Student: Which surface of the target does this binder cover?

Tutor: The target is SH3 domain-binding glutamic acid-rich-like protein. A 72-residue minibinder covers an exposed loop and the positively charged helical patches on either side. All structures and binding outcomes here are computed predictions, with no measurements behind them.

Student: Here is the target: MSGKITVYISNLASNIETRKHQMRIQDVLSGSQFDFDVVDVSASKDKLAKMRDIVGDAKALAPQIAHGDVYCGNYEAFEEAVECKSLNEFLKNSA

And the starting binder: NLFGVKFSPGQEKTLREGISLFTDNMKEFQKLFADPEKSGMSLEEIEEMFVDNMSFIFKQFEELIEEAKASN

Structure prediction before any mutation:
Amino acid sequence: MSGKITVYISNLASNIETRKHQMRIQDVLSGSQFDFDVVDVSASKDKLAKMRDIVGDAKALAPQIAHGDVYCGNYEAFEEAVECKSLNEFLKNSA
Amino acid sequence: NLFGVKFSPGQEKTLREGISLFTDNMKEFQKLFADPEKSGMSLEEIEEMFVDNMSFIFKQFEELIEEAKASN
Repeated sequence: MSGKITVYISNLASNIETRKHQMRIQDVLSGSQFDFDVVDVSASKDKLAKMRDIVGDAKALAPQIAHGDVYCGNYEAFEEAVECKSLNEFLKNSA
Repeated sequence: NLFGVKFSPGQEKTLREGISLFTDNMKEFQKLFADPEKSGMSLEEIEEMFVDNMSFIFKQFEELIEEAKASN
């Protein structure tokens, strides 16, 4: 799989829960062996548009997780993968 | 007793988180309004985001205050 794991976030999240979800994703990945980038979509139409193209939804909001140009899932899917110990499969980190 | 109500420790934490969210949003909007061209957004788009974000943040404060009043 080419590309890098990317966590799309918004520094303009107006919702306390969304902010917590974004922090949770970053905390889990920081404690893991996975290498990842964080991209803030809040102040760039290009970055927001790229996230939405990857998700396939013109109304998608941060947070979203991708591997290169391949969509992995949103917070709910991420947290379920953590709970089921299937994070590696969720991130599409194998060939 | 802020706003004439007592907050539980958990509600005080949520209040502090909300204030931090407000402060961080204000800092980001200050940057956007200072240089709209950097974002690729028009001033009108930034203004709409600002109103929407502030309205939602204040609604969360109102809900917390009402929750605290119900607990007193």

How do they meet?

Tutor: Binder helices 1 and 2 meet the target loop from Asn11 to Asn15. Helix 1 also reaches target Ile16, Arg19 and Lys20, while the binder's connecting loop and the start of helix 2 meet target Lys45.

Student: Does swapping binder Leu21 to Asn make binding tighter?

Tutor: No, it is predicted to be less tight. Leu21, in helix 1, rests against target Ser14, Asn15, Ile16 and Arg19. With Asn there is no reliable pose, though a polar amide plausibly replaces that packing poorly. The start remains our working design, the best so far.

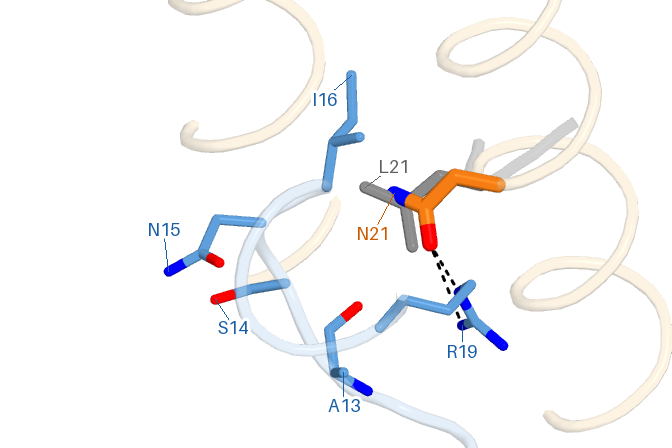
Binder Leu21 to Asn near target Ser14, Ile16 and Arg19, with the old side chain gray, the new one orange and target residues blue. In every panel, a dashed line is a polar contact in that particular model; the text counts only contacts that most of the models share.

Student: Which way does binding move with Gly18 to Ile plus Met49 to Leu?

Tutor: Upward: predicted binding improves. In helix 1, Gly18 only grazes target Ile16, whereas Ile18 packs against it, as binder Glu17 now does too. In helix 2, Leu49 keeps little of methionine's contact with target Leu12. Covering the hydrophobic Ile16 may help, but neither swap is isolated. Both enter the working design.

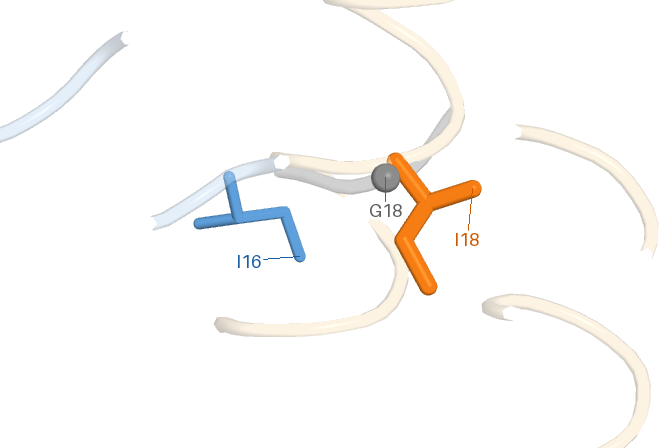
Binder Gly18 to Ile beside target Ile16.

Student: Does Glu17 to Val with Phe29 to Met gain or lose affinity?

Tutor: It loses a great deal of predicted affinity. In helix 1, Glu17 forms a salt bridge with target Lys20, and Phe29 lies against target Leu12. Valine cannot pair with a charge, but the pose is uncertain and either swap could be responsible.

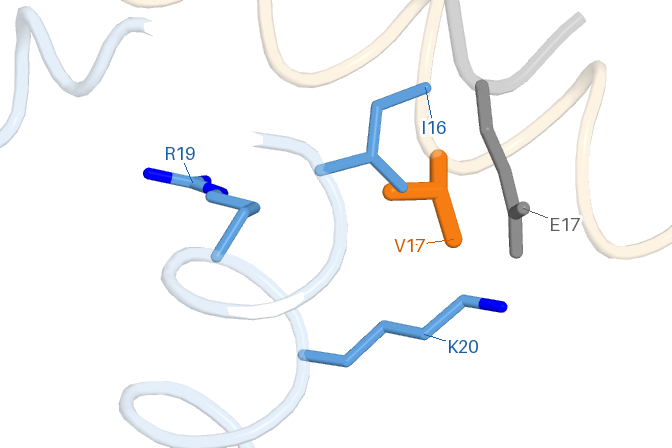
Binder Glu17 to Val near target Ile16, Arg19 and Lys20.

Student: Any penalty from Ser20 to Thr with Leu21 to Tyr?

Tutor: Yes, a large computed penalty. Binder Ser20 hydrogen-bonds to target Arg19, and Leu21 sits against target Ser14 and Asn15. Added bulk may crowd this stretch of helix 1, although no dependable pose shows it.

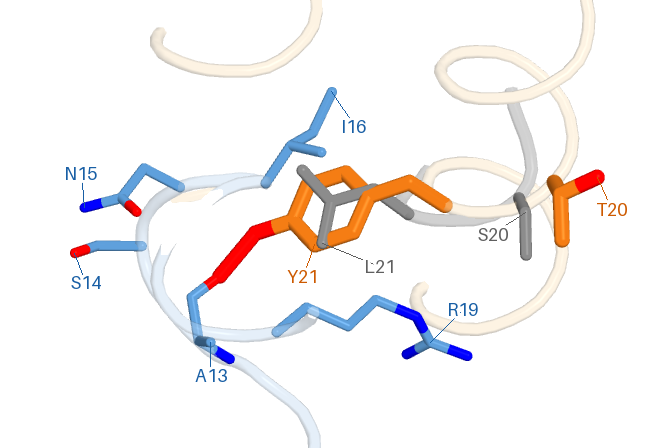
Binder Ser20 to Thr and Leu21 to Tyr near target Ser14, Asn15 and Arg19.

Student: What happens if Ser39 goes to Asp?

Tutor: Predicted binding decreases. In the binder's loop, Ser39 makes a backbone-to-backbone hydrogen bond with target Lys45. Asp39 instead leans on target Ala43 and Ser44, which suggests a shifted loop whose new contacts do not repay the lost bond.

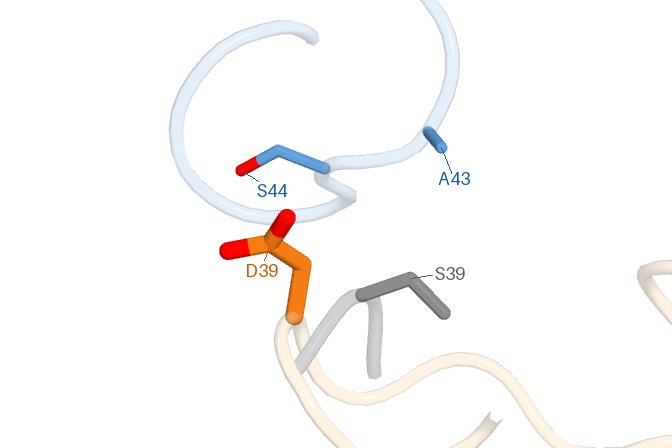
Binder Ser39 to Asp beside target Ala43 and Ser44.

Student: Does Leu21 to Ala with Phe56 to Tyr bind more tightly than the working design?

Tutor: No, far less tightly in the prediction, and the binder's placement is uncertain. Leu21 and helix 2's Phe56 both touch target Ser14. Alanine could leave a gap, and tyrosine's hydroxyl might not fit, but their effects cannot be separated.

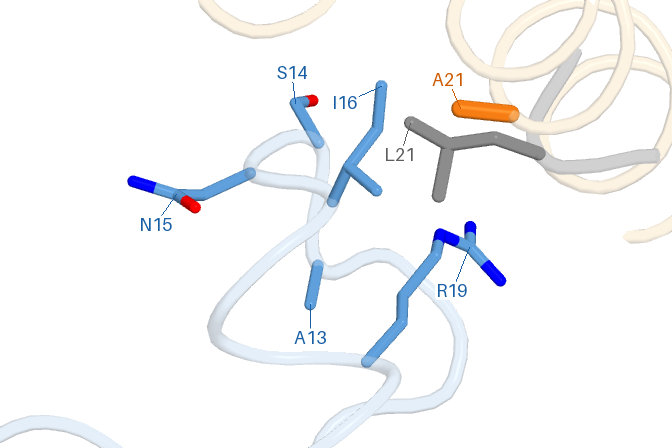
Binder Leu21 to Ala near target Ser14, Asn15 and Ile16.

Student: In which direction does Glu17 to Gly take binding?

Tutor: Sharply downward, as modelled, with no trustworthy pose. Glycine removes the side chain that touches target Ile16 and pairs with target Lys20. Its flexibility may also loosen helix 1.

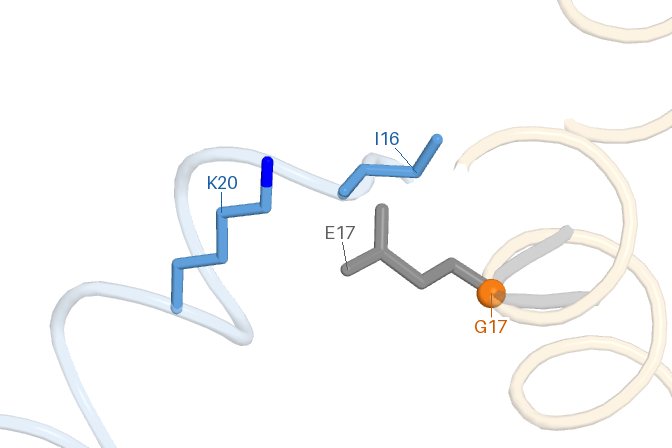
Binder Glu17 to Gly, laid onto the earlier design's pose, near target Ile16 and Lys20.

Student: Is affinity gained or lost with Glu17 to Tyr and Glu28 to Tyr?

Tutor: Much of the predicted affinity is lost. Glu28, in helix 1, lies against target Asn11 and Leu12. Where the rings would sit is unclear, but Tyr17 cannot keep the salt bridge to target Lys20, a likely contributor.

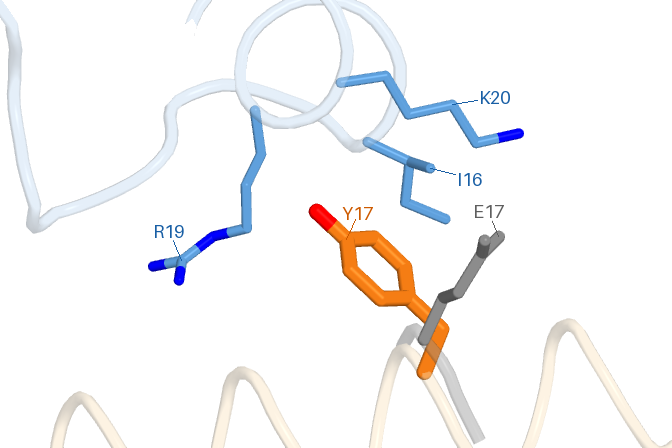
Binder Glu17 to Tyr near target Ile16, Arg19 and Lys20.

Student: Does Glu17 to Leu carry a penalty?

Tutor: Yes, a heavy one is predicted. Leu17 packs against target Lys20 and Met23, and other contacts appear, including binder Leu21 with target Arg19 and binder Gln60 with target Ile16. But the salt bridge is gone. Since leucine suits helices, the missing charge seems the best explanation across the swaps here.

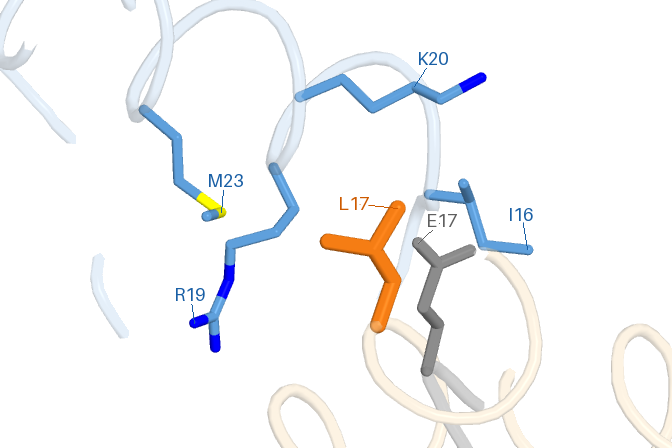
Binder Glu17 to Leu beside target Lys20 and Met23.

Student: Suppose I change binder Glu45 to Lys. What happens?

Tutor: Expected binding decreases steeply, and no pose is convincing. This helix 2 glutamate forms a salt bridge with the target's Lys45, so reversing its charge probably turns attraction into repulsion.

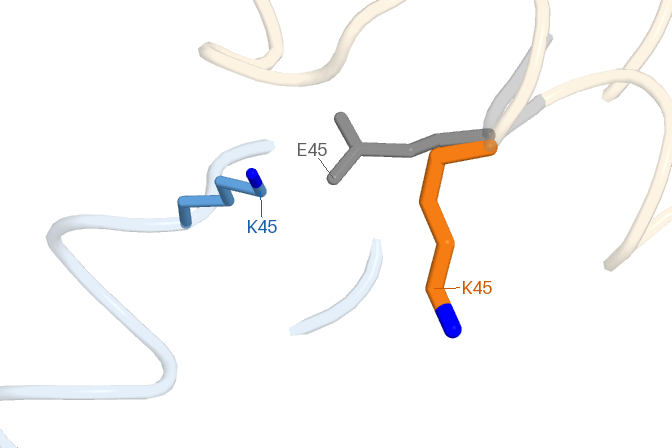
Binder Glu45 to Lys, laid onto the earlier design's pose, near target Lys45.

Student: Is binding tighter with Asn53 to Trp?

Tutor: No, it is predicted to be much weaker. From helix 2, Asn53 hydrogen-bonds to the backbone of target Leu12 and touches target Ser14. The variant cannot be placed reliably, but a bulky indole seems unlikely to fit where a small amide meets the backbone.

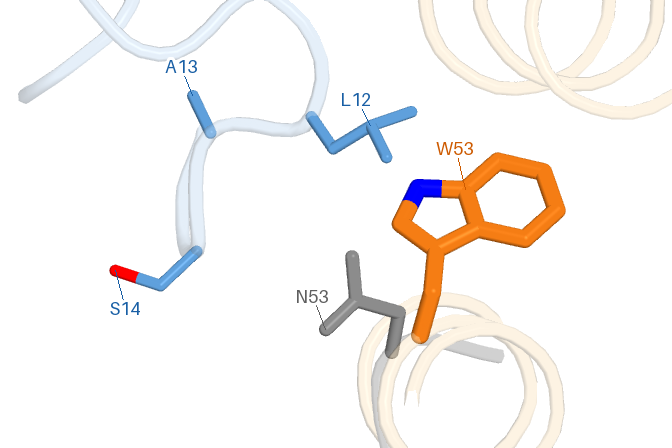
Binder Asn53 to Trp near target Leu12, Ala13 and Ser14.

Student: Which direction for Asn25 to Gly with Glu28 to Gln?

Tutor: Downward: computed binding deteriorates greatly, leaving the pose in doubt. Asn25, in helix 1, rests on target Leu12 and hydrogen-bonds to the backbone of target Ala13. Losing that side chain could be costly, though Gln28 may share the blame.

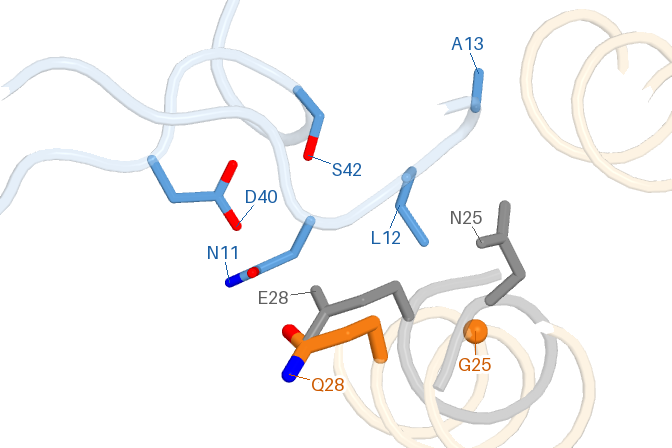
Binder Asn25 to Gly and Glu28 to Gln near target Asn11, Leu12, Ala13 and Asp40.

Student: Does Glu28 to His with Met41 to Phe gain or lose affinity?

Tutor: It gains predicted affinity. His28 keeps the contacts with target Asn11 and Leu12 without putting a negative charge near target Asp40. In the binder's loop, Met41 touches target Lys45, whereas Phe41 also covers target Ser44 and Leu48. Binder Ile57 loses contact with target Ser14. Less repulsion, broader packing or both may explain the gain, and both swaps join the working design.

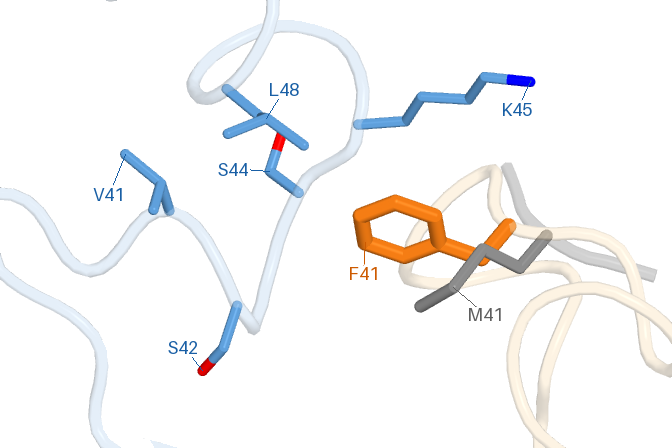
Binder Met41 to Phe beside target Ser44, Lys45 and Leu48.

Student: Any cost to binder Gly40 to Asp?

Tutor: Yes, a modelled penalty. This loop glycine only brushes target Lys45, while the aspartate sits near target Asp46. The like charges probably repel, and glycine stays.

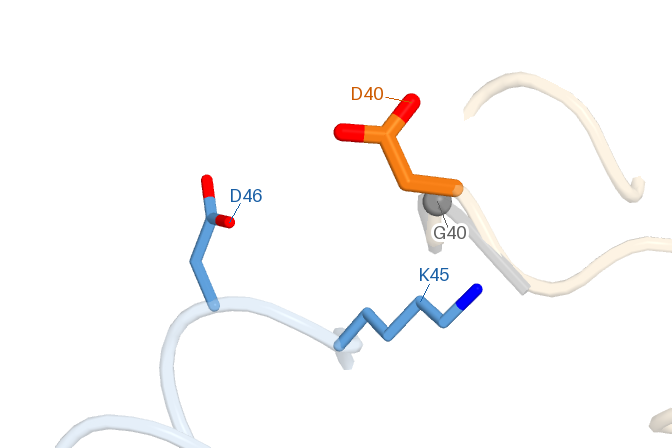
Binder Gly40 to Asp near target Lys45 and Asp46.

Student: What does Phe56 to Ser do to binding?

Tutor: Predicted binding increases. Phe56 lies against target Ser14, whereas Ser56 hydrogen-bonds to its backbone. A small polar group seems to suit this exposed loop, even though binder Glu17 loses contact with target Ile16. Ser56 enters the working design.

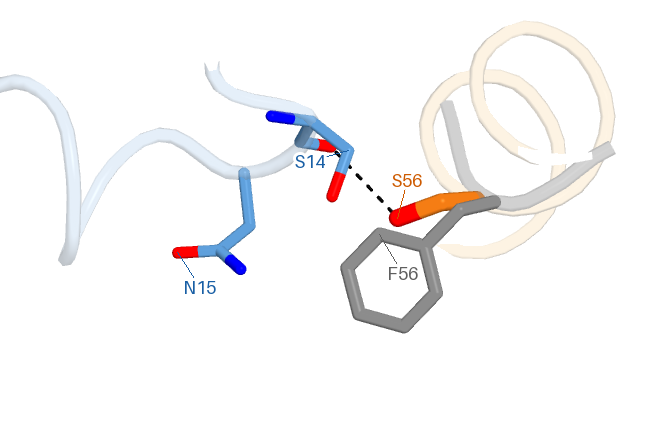
Binder Phe56 to Ser beside target Ser14 and Asn15.

Student: Do Phe41 to Glu and Ser56 to Met together tighten binding?

Tutor: No, computed binding is far weaker. Glu41 gains a salt bridge with target Lys45 but gives up target Ser44 and Leu48. Met56 touches target Ser14 without the hydrogen bond. Either loss may matter, and the new salt bridge apparently cannot compensate, even with binder Gly40 now hydrogen-bonding to target Lys45.

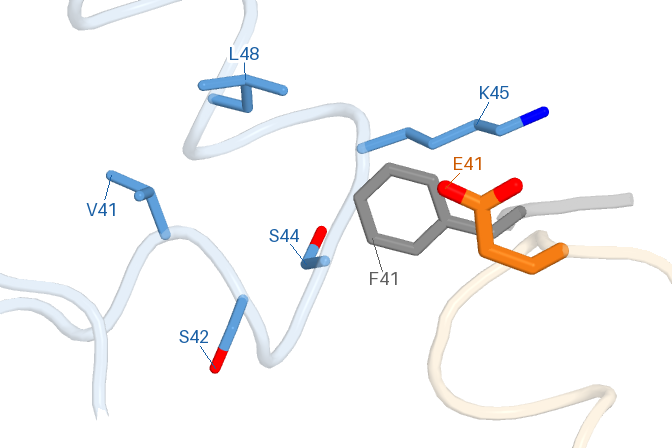
Binder Phe41 to Glu near target Ser44, Lys45 and Leu48.

Student: Which design is best overall?

Tutor: The one carrying Gly18 to Ile, Glu28 to His, Met41 to Phe, Met49 to Leu and Phe56 to Ser. It is predicted to bind far better than the start, with a confidently modelled interface.

Its sequence is: NLFGVKFSPGQEKTLREIISLFTDNMKHFQKLFADPEKSGFSLEEIEELFVDNMSSIFKQFEELIEEAKASN

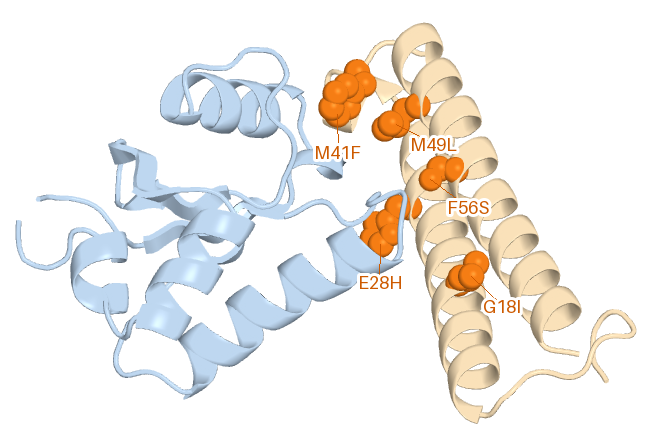
The whole final complex, with the target pale blue, the binder pale orange and side chains that differ from the start as orange spheres.

Student: So what does this target want from a binder?

Tutor: The predictions favor acidic partners for its lysines: binder Glu17 for target Lys20, and binder Glu45 for target Lys45. Along the target loop, they favor compact polar side chains that bond to the backbone, namely binder Asn53, Ser56 and probably Asn25. Binder Ser20 and Asp24 engage target Arg19, Phe29 covers target Leu12, and Gln60 bonds to the target's backbone, though no design isolates their contributions.

For packing, they favor binder Leu21 and, on the evidence of paired swaps, Ile18 against target Ile16, His28 by target Asn11 and Phe41 reaching target Leu48. They argue against trading away either lysine salt bridge, replacing binder Leu21, putting bulk at binder position 53, or adding acids to the binder's loop, even with a target lysine nearby.